# Substitutions in a minibinder against an unannotated Lentimonas protein

The target is an unannotated protein, or possibly one domain of it, from an unclassified Lentimonas.

Target sequence: MVYQVILSNRSIDDLKGICEYIAAENAEAAQKLGHALLNQIQALNELPRRGRIYDASDSVTIYEIPMKGYRAFYQINESAKQIQVLHIRHAARSEPKL

Starting binder: MELSEEEAEKLIEEGIKALRELRRKLGSISVKELQALIKFVEKVRPKFYNPFVYVLREISKPQ

Here is the predicted structure of the unmutated complex.
Amino acid sequence: MVYQVILSNRSIDDLKGICEYIAAENAEAAQKLGHALLNQIQALNELPRRGRIYDASDSVTIYEIPMKGYRAFYQINESAKQIQVLHIRHAARSEPKL
Amino acid sequence: MELSEEEAEKLIEEGIKALRELRRKLGSISVKELQALIKFVEKVRPKFYNPFVYVLREISKPQ
């Protein structure tokens, strides 16, 4: 059983901002980081629940995974077989509003 | 078969357009499809600086 991993509009914008910030100093580093982040996010397709639970309610559970200085926040839609990435943030930043 | 420069640019543009449309219609895009487009740009333009940022910028533009 394989989950599709999707990036929300918010997480696309997060990734763009991260990569643009790094690229201003080092374009090669930004490209390497971007690929590394996407690879780690895509790897969730085989182990959807490997992240820690960040927030949970009766209707929704939000997970997080660390990604080499960044954190990805996601939820799992079991009926659609989708892992939906909600936010990507630098590990030292304040907690996102989810 | 080897792609011409014109054919490669057209395919890149079509890929960006497709992801931009999915983002607009669905509010999300597939990681796998995003990775495939970025890797395609890297393959057909090996000297292109920063294909990752380029693709992200292009798919983030409004229609």
């Amino acid at each position: 059983m394989v989950y599709q991993v999707i990036l929300s509009n918010r997480s696309i914008d997060d990734l763009k901002g991260i990569c643009e910030y790094i690229a201003a100093e080092n374009a090669e580093a930004a490209q390497k980081l971007g690929h590394a982040l996407l690879n780690q996010i895509q790897a969730l397709n085989e182990l959807p629940r490997r992240g820690r639970i960040y927030d949970a309610s009766d209707s929704v559970t939000i997970y997080e995974i660390p990604m080499k200085g960044y954190r990805a926040f996601y939820q799992i839609n079991e009926s659609a077989k989708q892992i939906q990435v909600l936010h990507i943030r630098h590990a030292a930043r304040s907690e996102p509003k989810l | 078969m080897e792609l011409s420069e014109e054919e490669a640019e057209k395919l890149i543009e079509e890929g960006i357009k497709a992801l931009r449309e999915l983002r607009r219609k669905l509010g999300s895009i597939s990681v796998k499809e995003l990775q495939a487009l970025i890797k395609f740009v890297e393959k057909v333009r090996p000297k292109f600086y920063n294909p990752f940022v380029y693709v992200l910028r292009e798919i983030s533009k409004p229609q």

All structures and binding effects here are computed, not measured.

## 1. Ser30Val + Lys32Ile + Ile59Glu

Binder Ser30, on the strand, grazes target Gln4, Val5 and Ile6. Lys32 and Ile59, in helices 2 and 3, brush target Gln42 and Ile12 respectively. Prediction: these substitutions greatly weaken binding.

No reliable pose emerges. A charge near hydrophobic target Ile12 may be costly, but the starting design remains the current lead without revealing a cause.

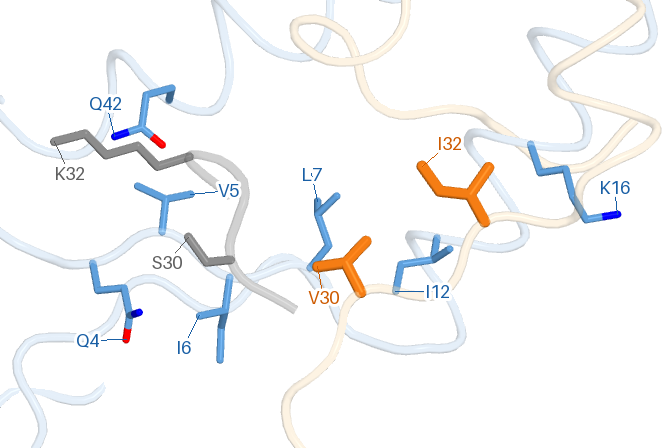
Ser30Val and Lys32Ile overlaid on the earlier pose near target Gln4, Val5 and Gln42, with old side chains gray, new ones orange and target residues blue. Only one of the repeated predictions is pictured each time, with dashes for its possible hydrogen bonds; the text counts only contacts that most of the models share.

## 2. Arg23Leu + Ser30Thr + Ser60Thr

Binder Arg23, in helix 1, hydrogen-bonds to target Asn9, packs against Asn9 and Ile12, and forms a salt bridge with Asp13. Ser30 skims the target strand, and Ser60 skims target Ile12, Asp13 and Lys16. In this binder, the combination is predicted to boost binding.

Leu23 loses the salt bridge but keeps the packing and bonds to target Asn9 through its backbone. Thr30 and Lys32 now rest against target Gln4 and Gln42 respectively, and Thr60 hydrogen-bonds to target Lys16. Threonine retains serine's hydroxyl and adds a methyl, plausibly improving the fit. This mutant becomes the current lead.

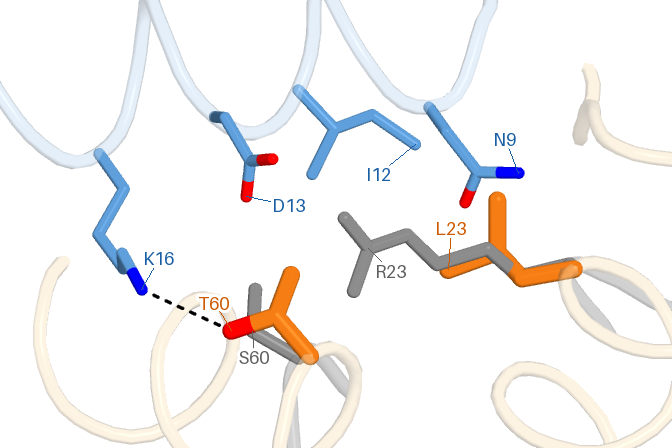
Arg23Leu and Ser60Thr beside target Asn9, Ile12, Asp13 and Lys16.

## 3. Tyr49Pro + Asn50Ser + Phe52Val

Binder loop residues Tyr49 and Asn50 lie loosely near target Gln31, while Phe52, in helix 3, presses against target Cys19, Gly34, His35 and Leu38. Predicted affinity following these substitutions turns out higher.

Pro49 and Ser50 make only glancing contact. Val52 trades the ring's contacts for packing and a backbone hydrogen bond with target Gln31, and Val53 leaves target Glu20. A smaller side chain may let the helix settle, or proline may stiffen the loop. All three substitutions pass into the current lead.

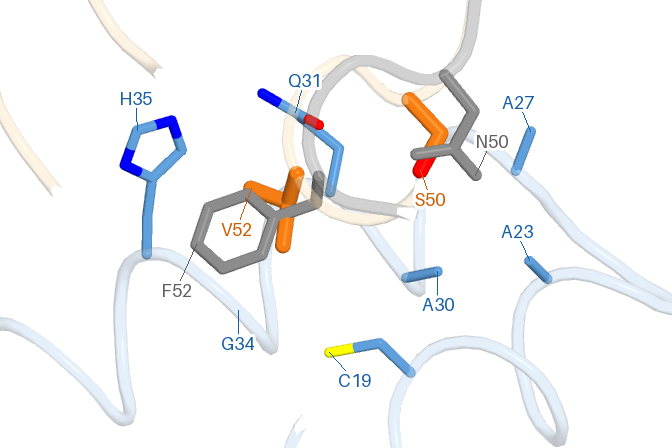
Phe52Val and Asn50Ser near target Cys19, Ala27, Gln31 and His35.

## 4. Thr30Arg + Ile38Leu + Lys39Leu

Binder Thr30 lies against target Gln4, while Ile38 and Lys39, in helix 2, just reach target His35. I'd call this mutant roughly neutral for predicted binding.

Arg30 keeps the contact with target Gln4, and the new Leu38 packs on target His35. Binder Val52 and Val53 gain target Cys19 and Glu20 respectively. Added contacts need not mean added affinity, and the current lead stands.

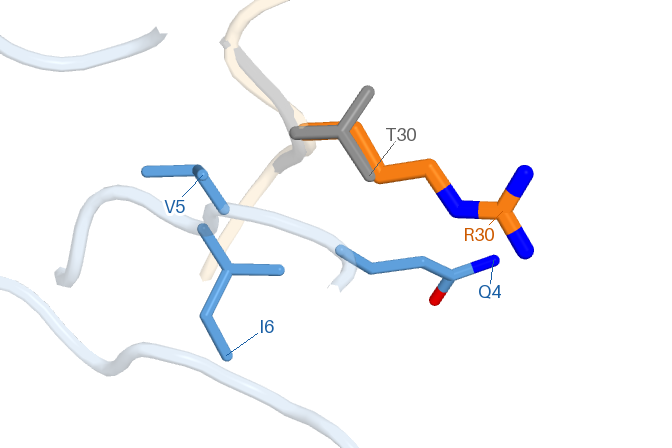
Thr30Arg beside target Gln4, Val5 and Ile6.

## 5. Lys32Gln + Leu34Pro + Arg57Gln

In helix 2, binder Lys32 touches target Gln42 and Leu34 touches target Leu38. Arg57, in helix 3, forms a salt bridge with target Glu20. The three together: a far worse binder, by prediction.

The complex cannot be modelled with confidence. Proline may disrupt helix 2, and glutamine cannot supply arginine's charge. The mutant is dropped.

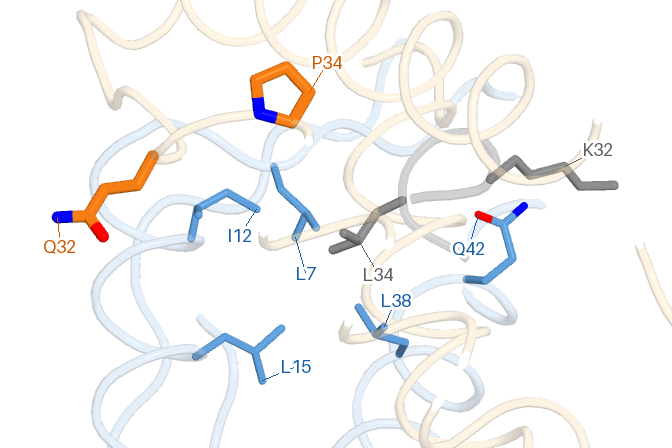
Lys32Gln and Leu34Pro overlaid on the earlier pose near target Leu7, Leu38 and Gln42.

## 6. Leu23Ile + Leu34Phe + Arg57Met

Binder Leu23 contacts target Asn9, Leu34 meets target Leu38, and Arg57 pairs with target Glu20. Next to the current lead, this mutant is predicted to bind worse.

Ile23 shifts to target Ile12, and Phe34 adds target Leu7. Met57 packs along target Lys16 and Glu20 without a salt bridge. The missing charge or the ring's bulk may outweigh the added packing, and nothing is kept.

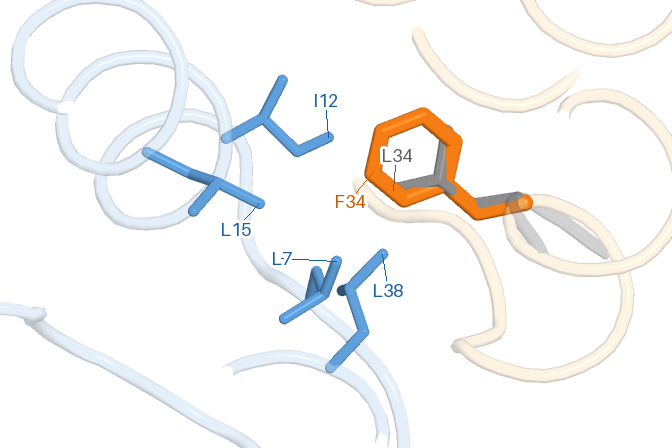
Leu34Phe among target Leu7, Ile12, Leu15 and Leu38.

## 7. Val31Phe + Lys32Ala + Leu34Tyr

Binder Val31, at the start of helix 2, bonds backbone to backbone with target Val5 and nestles among Val5, Leu7, Leu38 and Gln42. Binder Lys32 and Leu34 touch target Gln42 and Leu38 respectively. Prediction: these substitutions sharply weaken binding.

Phe31 preserves valine's contacts and Tyr34 adds target Leu7, but Ala32 loses contact. Binder Gln35 swings from target Leu38 and Asn39 to Gln42, and Ser28 leaves target Ile6. The paired rings probably crowd this patch. The current lead holds.

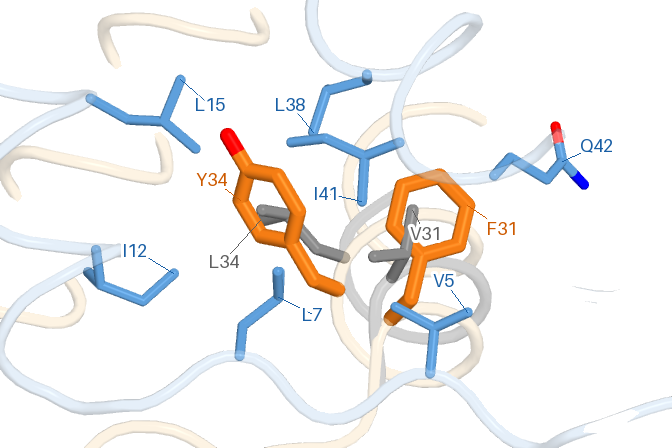
Val31Phe and Leu34Tyr near target Val5, Leu7, Leu38 and Gln42.

## 8. Ile29Thr + Val31Met + Leu34Tyr

Binder Ile29, on the strand, pairs its backbone with target Leu7 and packs against Ile12. Val31 and Leu34 share target Leu38. In this binder, the combination greatly reduces predicted binding.

Thr29 keeps the backbone bond but loses target Ile12. Met31 extends to target Ile41 and Tyr34 to Leu7, while binder Ser28 and Lys32 disengage. Lost hydrophobic packing and crowding are both plausible causes. The mutant is discarded.

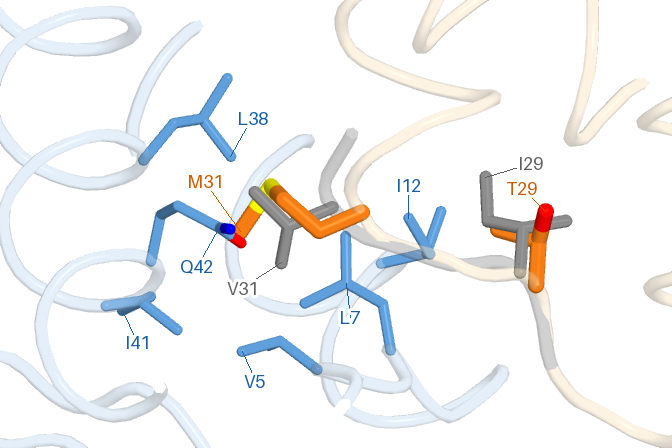
Val31Met and Ile29Thr near target Val5, Leu7, Ile12 and Ile41.

## 9. Leu23Ile + Glu42Asp + Val52Asn

Binder Leu23 meets target Asn9, Glu42 in helix 2 hydrogen-bonds to target Gln31 and His35, and Val52 also engages Gln31. Computed affinity following these substitutions turns out essentially unchanged.

Ile23 again moves to target Ile12, and the shorter Asp42 loses steady contact. Asn52 retains target Gln31 and bonds to the backbone of Ala30, while Ser50 bonds to that of target Ala27. Gains may offset losses, and the current lead stays.

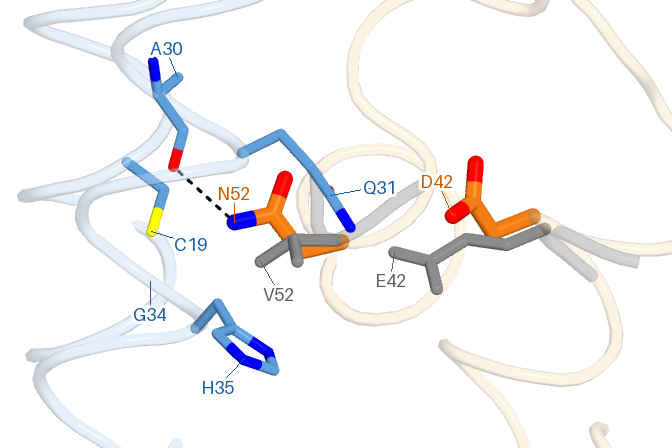
Val52Asn and Glu42Asp near target Ala30, Gln31 and His35.

## 10. Ile29Leu + Gln35Glu + Lys47Gly

Binder Ile29 engages target Leu7 and Ile12. Gln35, in helix 2, packs against target Leu38 and hydrogen-bonds to Asn39, while loop residue Lys47 has no lasting contact. I'd call this mutant neutral in the predictions.

Leu29 reproduces isoleucine's contacts, and Glu35 switches its hydrogen bond to target His35. Gly47 stays clear, and Leu23 loses its bond to target Asn9. Similar size and shape probably explain the tolerance at 29 and 35. The current lead is retained.

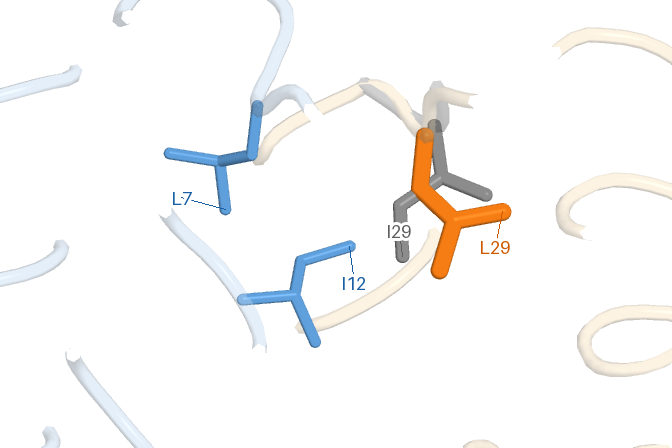
Ile29Leu beside target Leu7 and Ile12.

## 11. Ile29Met + Leu34Arg + Ser50Phe

Binder Ile29 and Leu34 cover target Ile12 and Leu38 respectively, and Ser50 skirts target Ala27, Ala30 and Gln31. This trio: a much worse predicted binder.

No dependable pose results. Arginine would bring charge into a hydrophobic patch, and phenylalanine may crowd the loop. None is adopted.

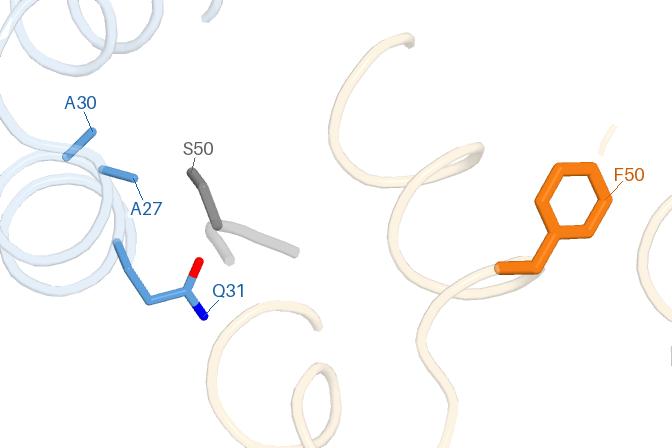
Ser50Phe overlaid on the earlier pose near target Ala27, Ala30 and Gln31.

## 12. Val31Trp + Leu34Ile + Leu56Pro

Binder Val31 and Leu34 flank target Leu38, and Leu56, in helix 3, lies against target Leu15, Lys16 and Cys19. Next to the current lead, this mutant is expected to bind far worse.

Its placement is uncertain. Tryptophan may overfill valine's site, and proline may distort helix 3. The current lead is unchanged.

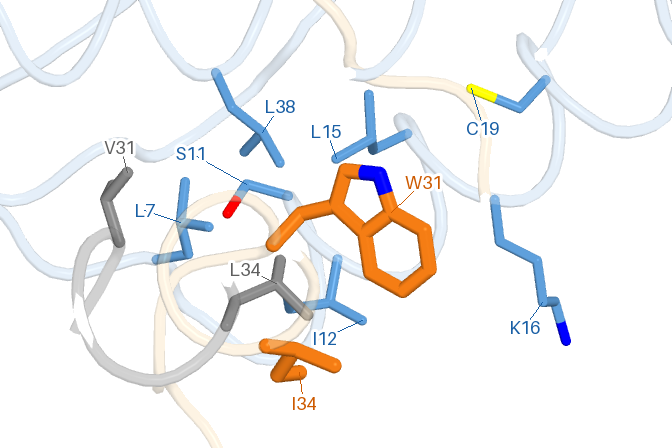
Val31Trp and Leu34Ile overlaid on the earlier pose near target Leu7, Leu15 and Leu38.

## 13. Val31Ser + Val52Arg + Leu56Tyr

Binder Val31 sits by target Val5 and Leu7, Val52 by target Gln31, and Leu56 by target Leu15, Lys16 and Cys19. Prediction: these substitutions severely weaken binding.

Again there is no trustworthy pose. Serine offers little hydrophobic surface, while arginine and tyrosine may be too bulky. The mutant is set aside.

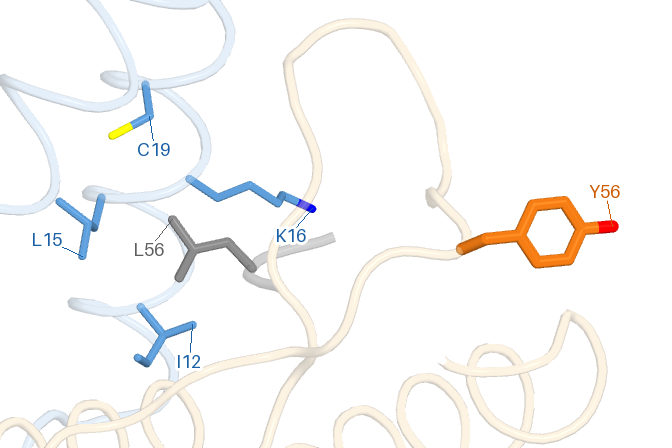
Leu56Tyr overlaid on the earlier pose near target Leu15, Lys16 and Cys19.

## 14. Leu23Phe + Ile29Asp + Leu56Met

Binder Leu23 contacts target Asn9, Ile29 holds target Leu7 and Ile12, and Leu56 spans target Leu15 to Cys19. In this binder, the combination is predicted to reduce binding steeply.

Phe23 disengages, Asp29 merely brushes target Ile6, and Met56 loses target Cys19. Backbone bonds to target Leu7 and Asn9 vanish, as does packing by binder Lys32 and Leu34. A charge at 29 plausibly unseats the strand. The current lead stands.

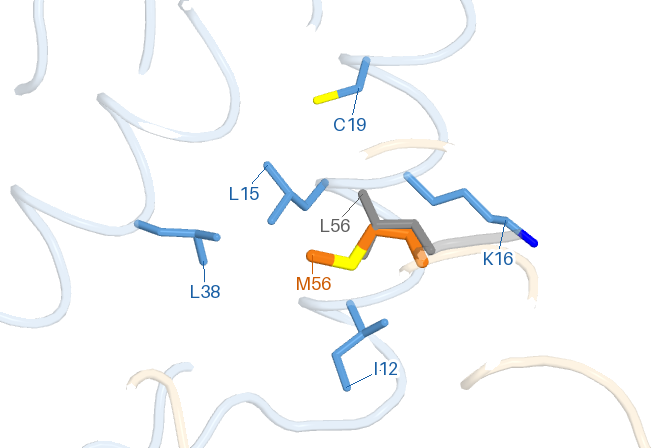
Leu56Met beside target Leu15, Lys16 and Cys19.

## 15. Ser28Gln + Val31Ile + Glu42Met

Binder Ser28, on the strand, rests against target Ile6. Val31 occupies the patch around target Leu7, and Glu42 bonds to target Gln31 and His35. Predicted affinity following these substitutions turns out about the same.

Gln28 keeps target Ile6, and Ile31, branched like valine, adds target Ile41. Met42 forfeits the hydrogen bonds, again suggesting they are dispensable. The mutant is not carried forward.

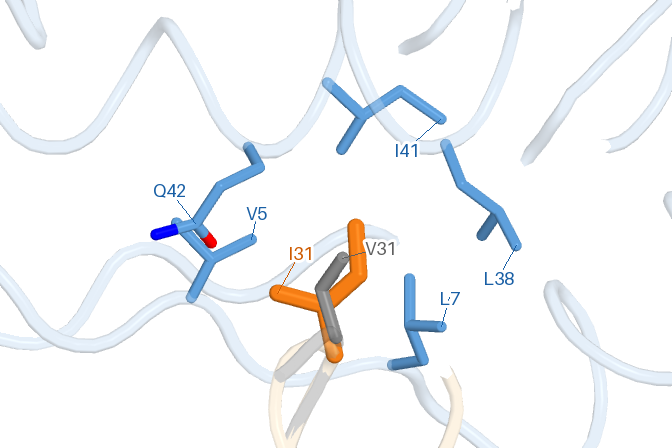
Val31Ile among target Val5, Leu7, Leu38, Ile41 and Gln42.

## 16. Gln35Pro + Glu42Ser + Pro51Ala

Binder Gln35 contacts target Leu38 and Asn39, Glu42 bonds to target Gln31 and His35, and Pro51 opens helix 3 against target Gln31. I'd call this mutant a heavy loser for predicted binding.

Pro35 loses target Asn39, while Ser42 and the Ala51 backbone bond to target Gln31. Farther away, binder Leu23, Ser28 and Val31 each shed contact. Proline suits a helix's start better than its middle, so both proline changes are suspect. The current lead remains.

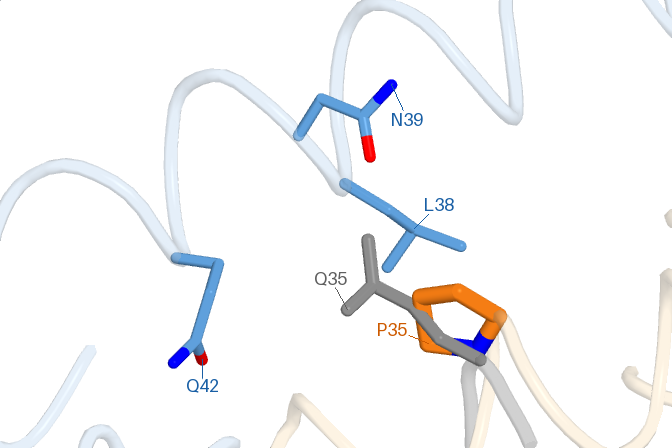
Gln35Pro near target Leu38, Asn39 and Gln42.

## 17. Val31Ile + Arg57Tyr + Ile59Gly

Binder Val31 packs around target Leu7, Arg57 pairs with target Glu20, and Ile59 grazes target Ile12. These three: a far worse binder in the calculations.

Ile31 repeats its contacts from mutant 15, where it was tolerated, so suspicion falls on helix 3. Tyr57 loses the salt bridge, and Gly59 leaves the target and may destabilize the helix. Nothing is retained.

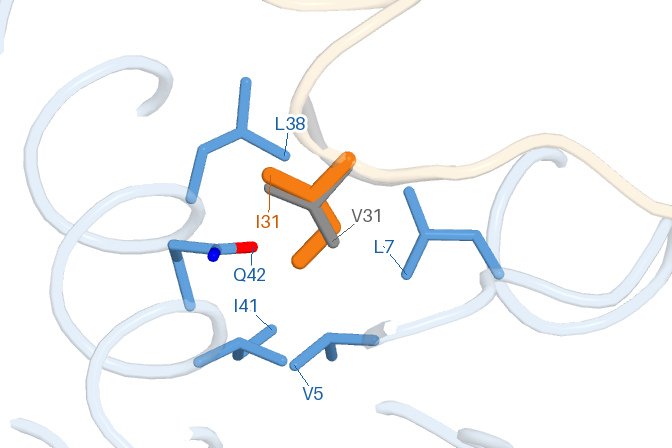
Val31Ile with target Val5, Leu7, Leu38 and Ile41.

## 18. Ile29Asp + Pro49Arg + Pro51Ala

Binder Ile29 engages target Leu7 and Ile12, Pro49 skims target Ala27, and Pro51 meets target Gln31. Next to the current lead, this mutant is predicted to bind much worse.

No convincing pose appears. Aspartate again replaces a hydrophobic strand residue, and removing the prolines may loosen the turn into helix 3. The mutant is dropped.

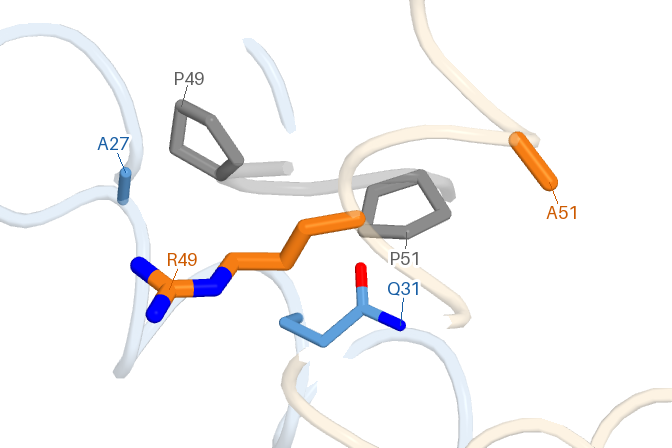
Pro49Arg and Pro51Ala overlaid on the earlier pose near target Ala27 and Gln31.

## What the target wants from a binder

The best design is mutant 3, carrying Arg23Leu + Ser30Thr + Tyr49Pro + Asn50Ser + Phe52Val + Ser60Thr. It is predicted to bind better than the start, with a confidently modelled interface.

Final binder: MELSEEEAEKLIEEGIKALRELLRKLGSITVKELQALIKFVEKVRPKFPSPVVYVLREITKPQ

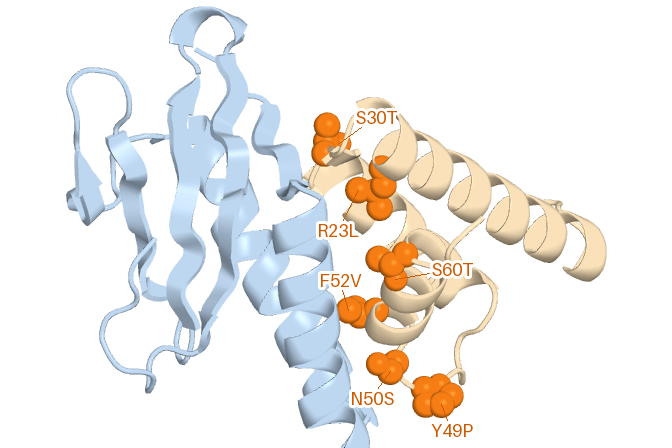
The final complex, with the target pale blue, the binder pale orange and side chains that differ from the start as orange spheres.

Substitutions always came in threes, so individual preferences are inferences. The predictions favor backbone pairing of binder Gly27, Ile29 and Val31 with target Asn9, Leu7 and Val5. Around it they favor moderate aliphatic side chains: isoleucine or leucine at binder 29, valine or isoleucine at 31, and leucine at 34 and 56, covering target Leu7, Ile12, Leu15 and Leu38.

On the binder's helix 3, they favor proline at 51, valine or asparagine at 52, arginine at 57 facing target Glu20, and threonine at 60 facing target Lys16. Binder positions 28, 30 and 42 appear more flexible.

The predictions disfavor aromatic rings at binder 31, 34 and 56, charge at 29 or 34, and prolines within helices. Every mutant replacing binder Lys32, Arg57 or Ile59 also fares worse, so these are best left in place.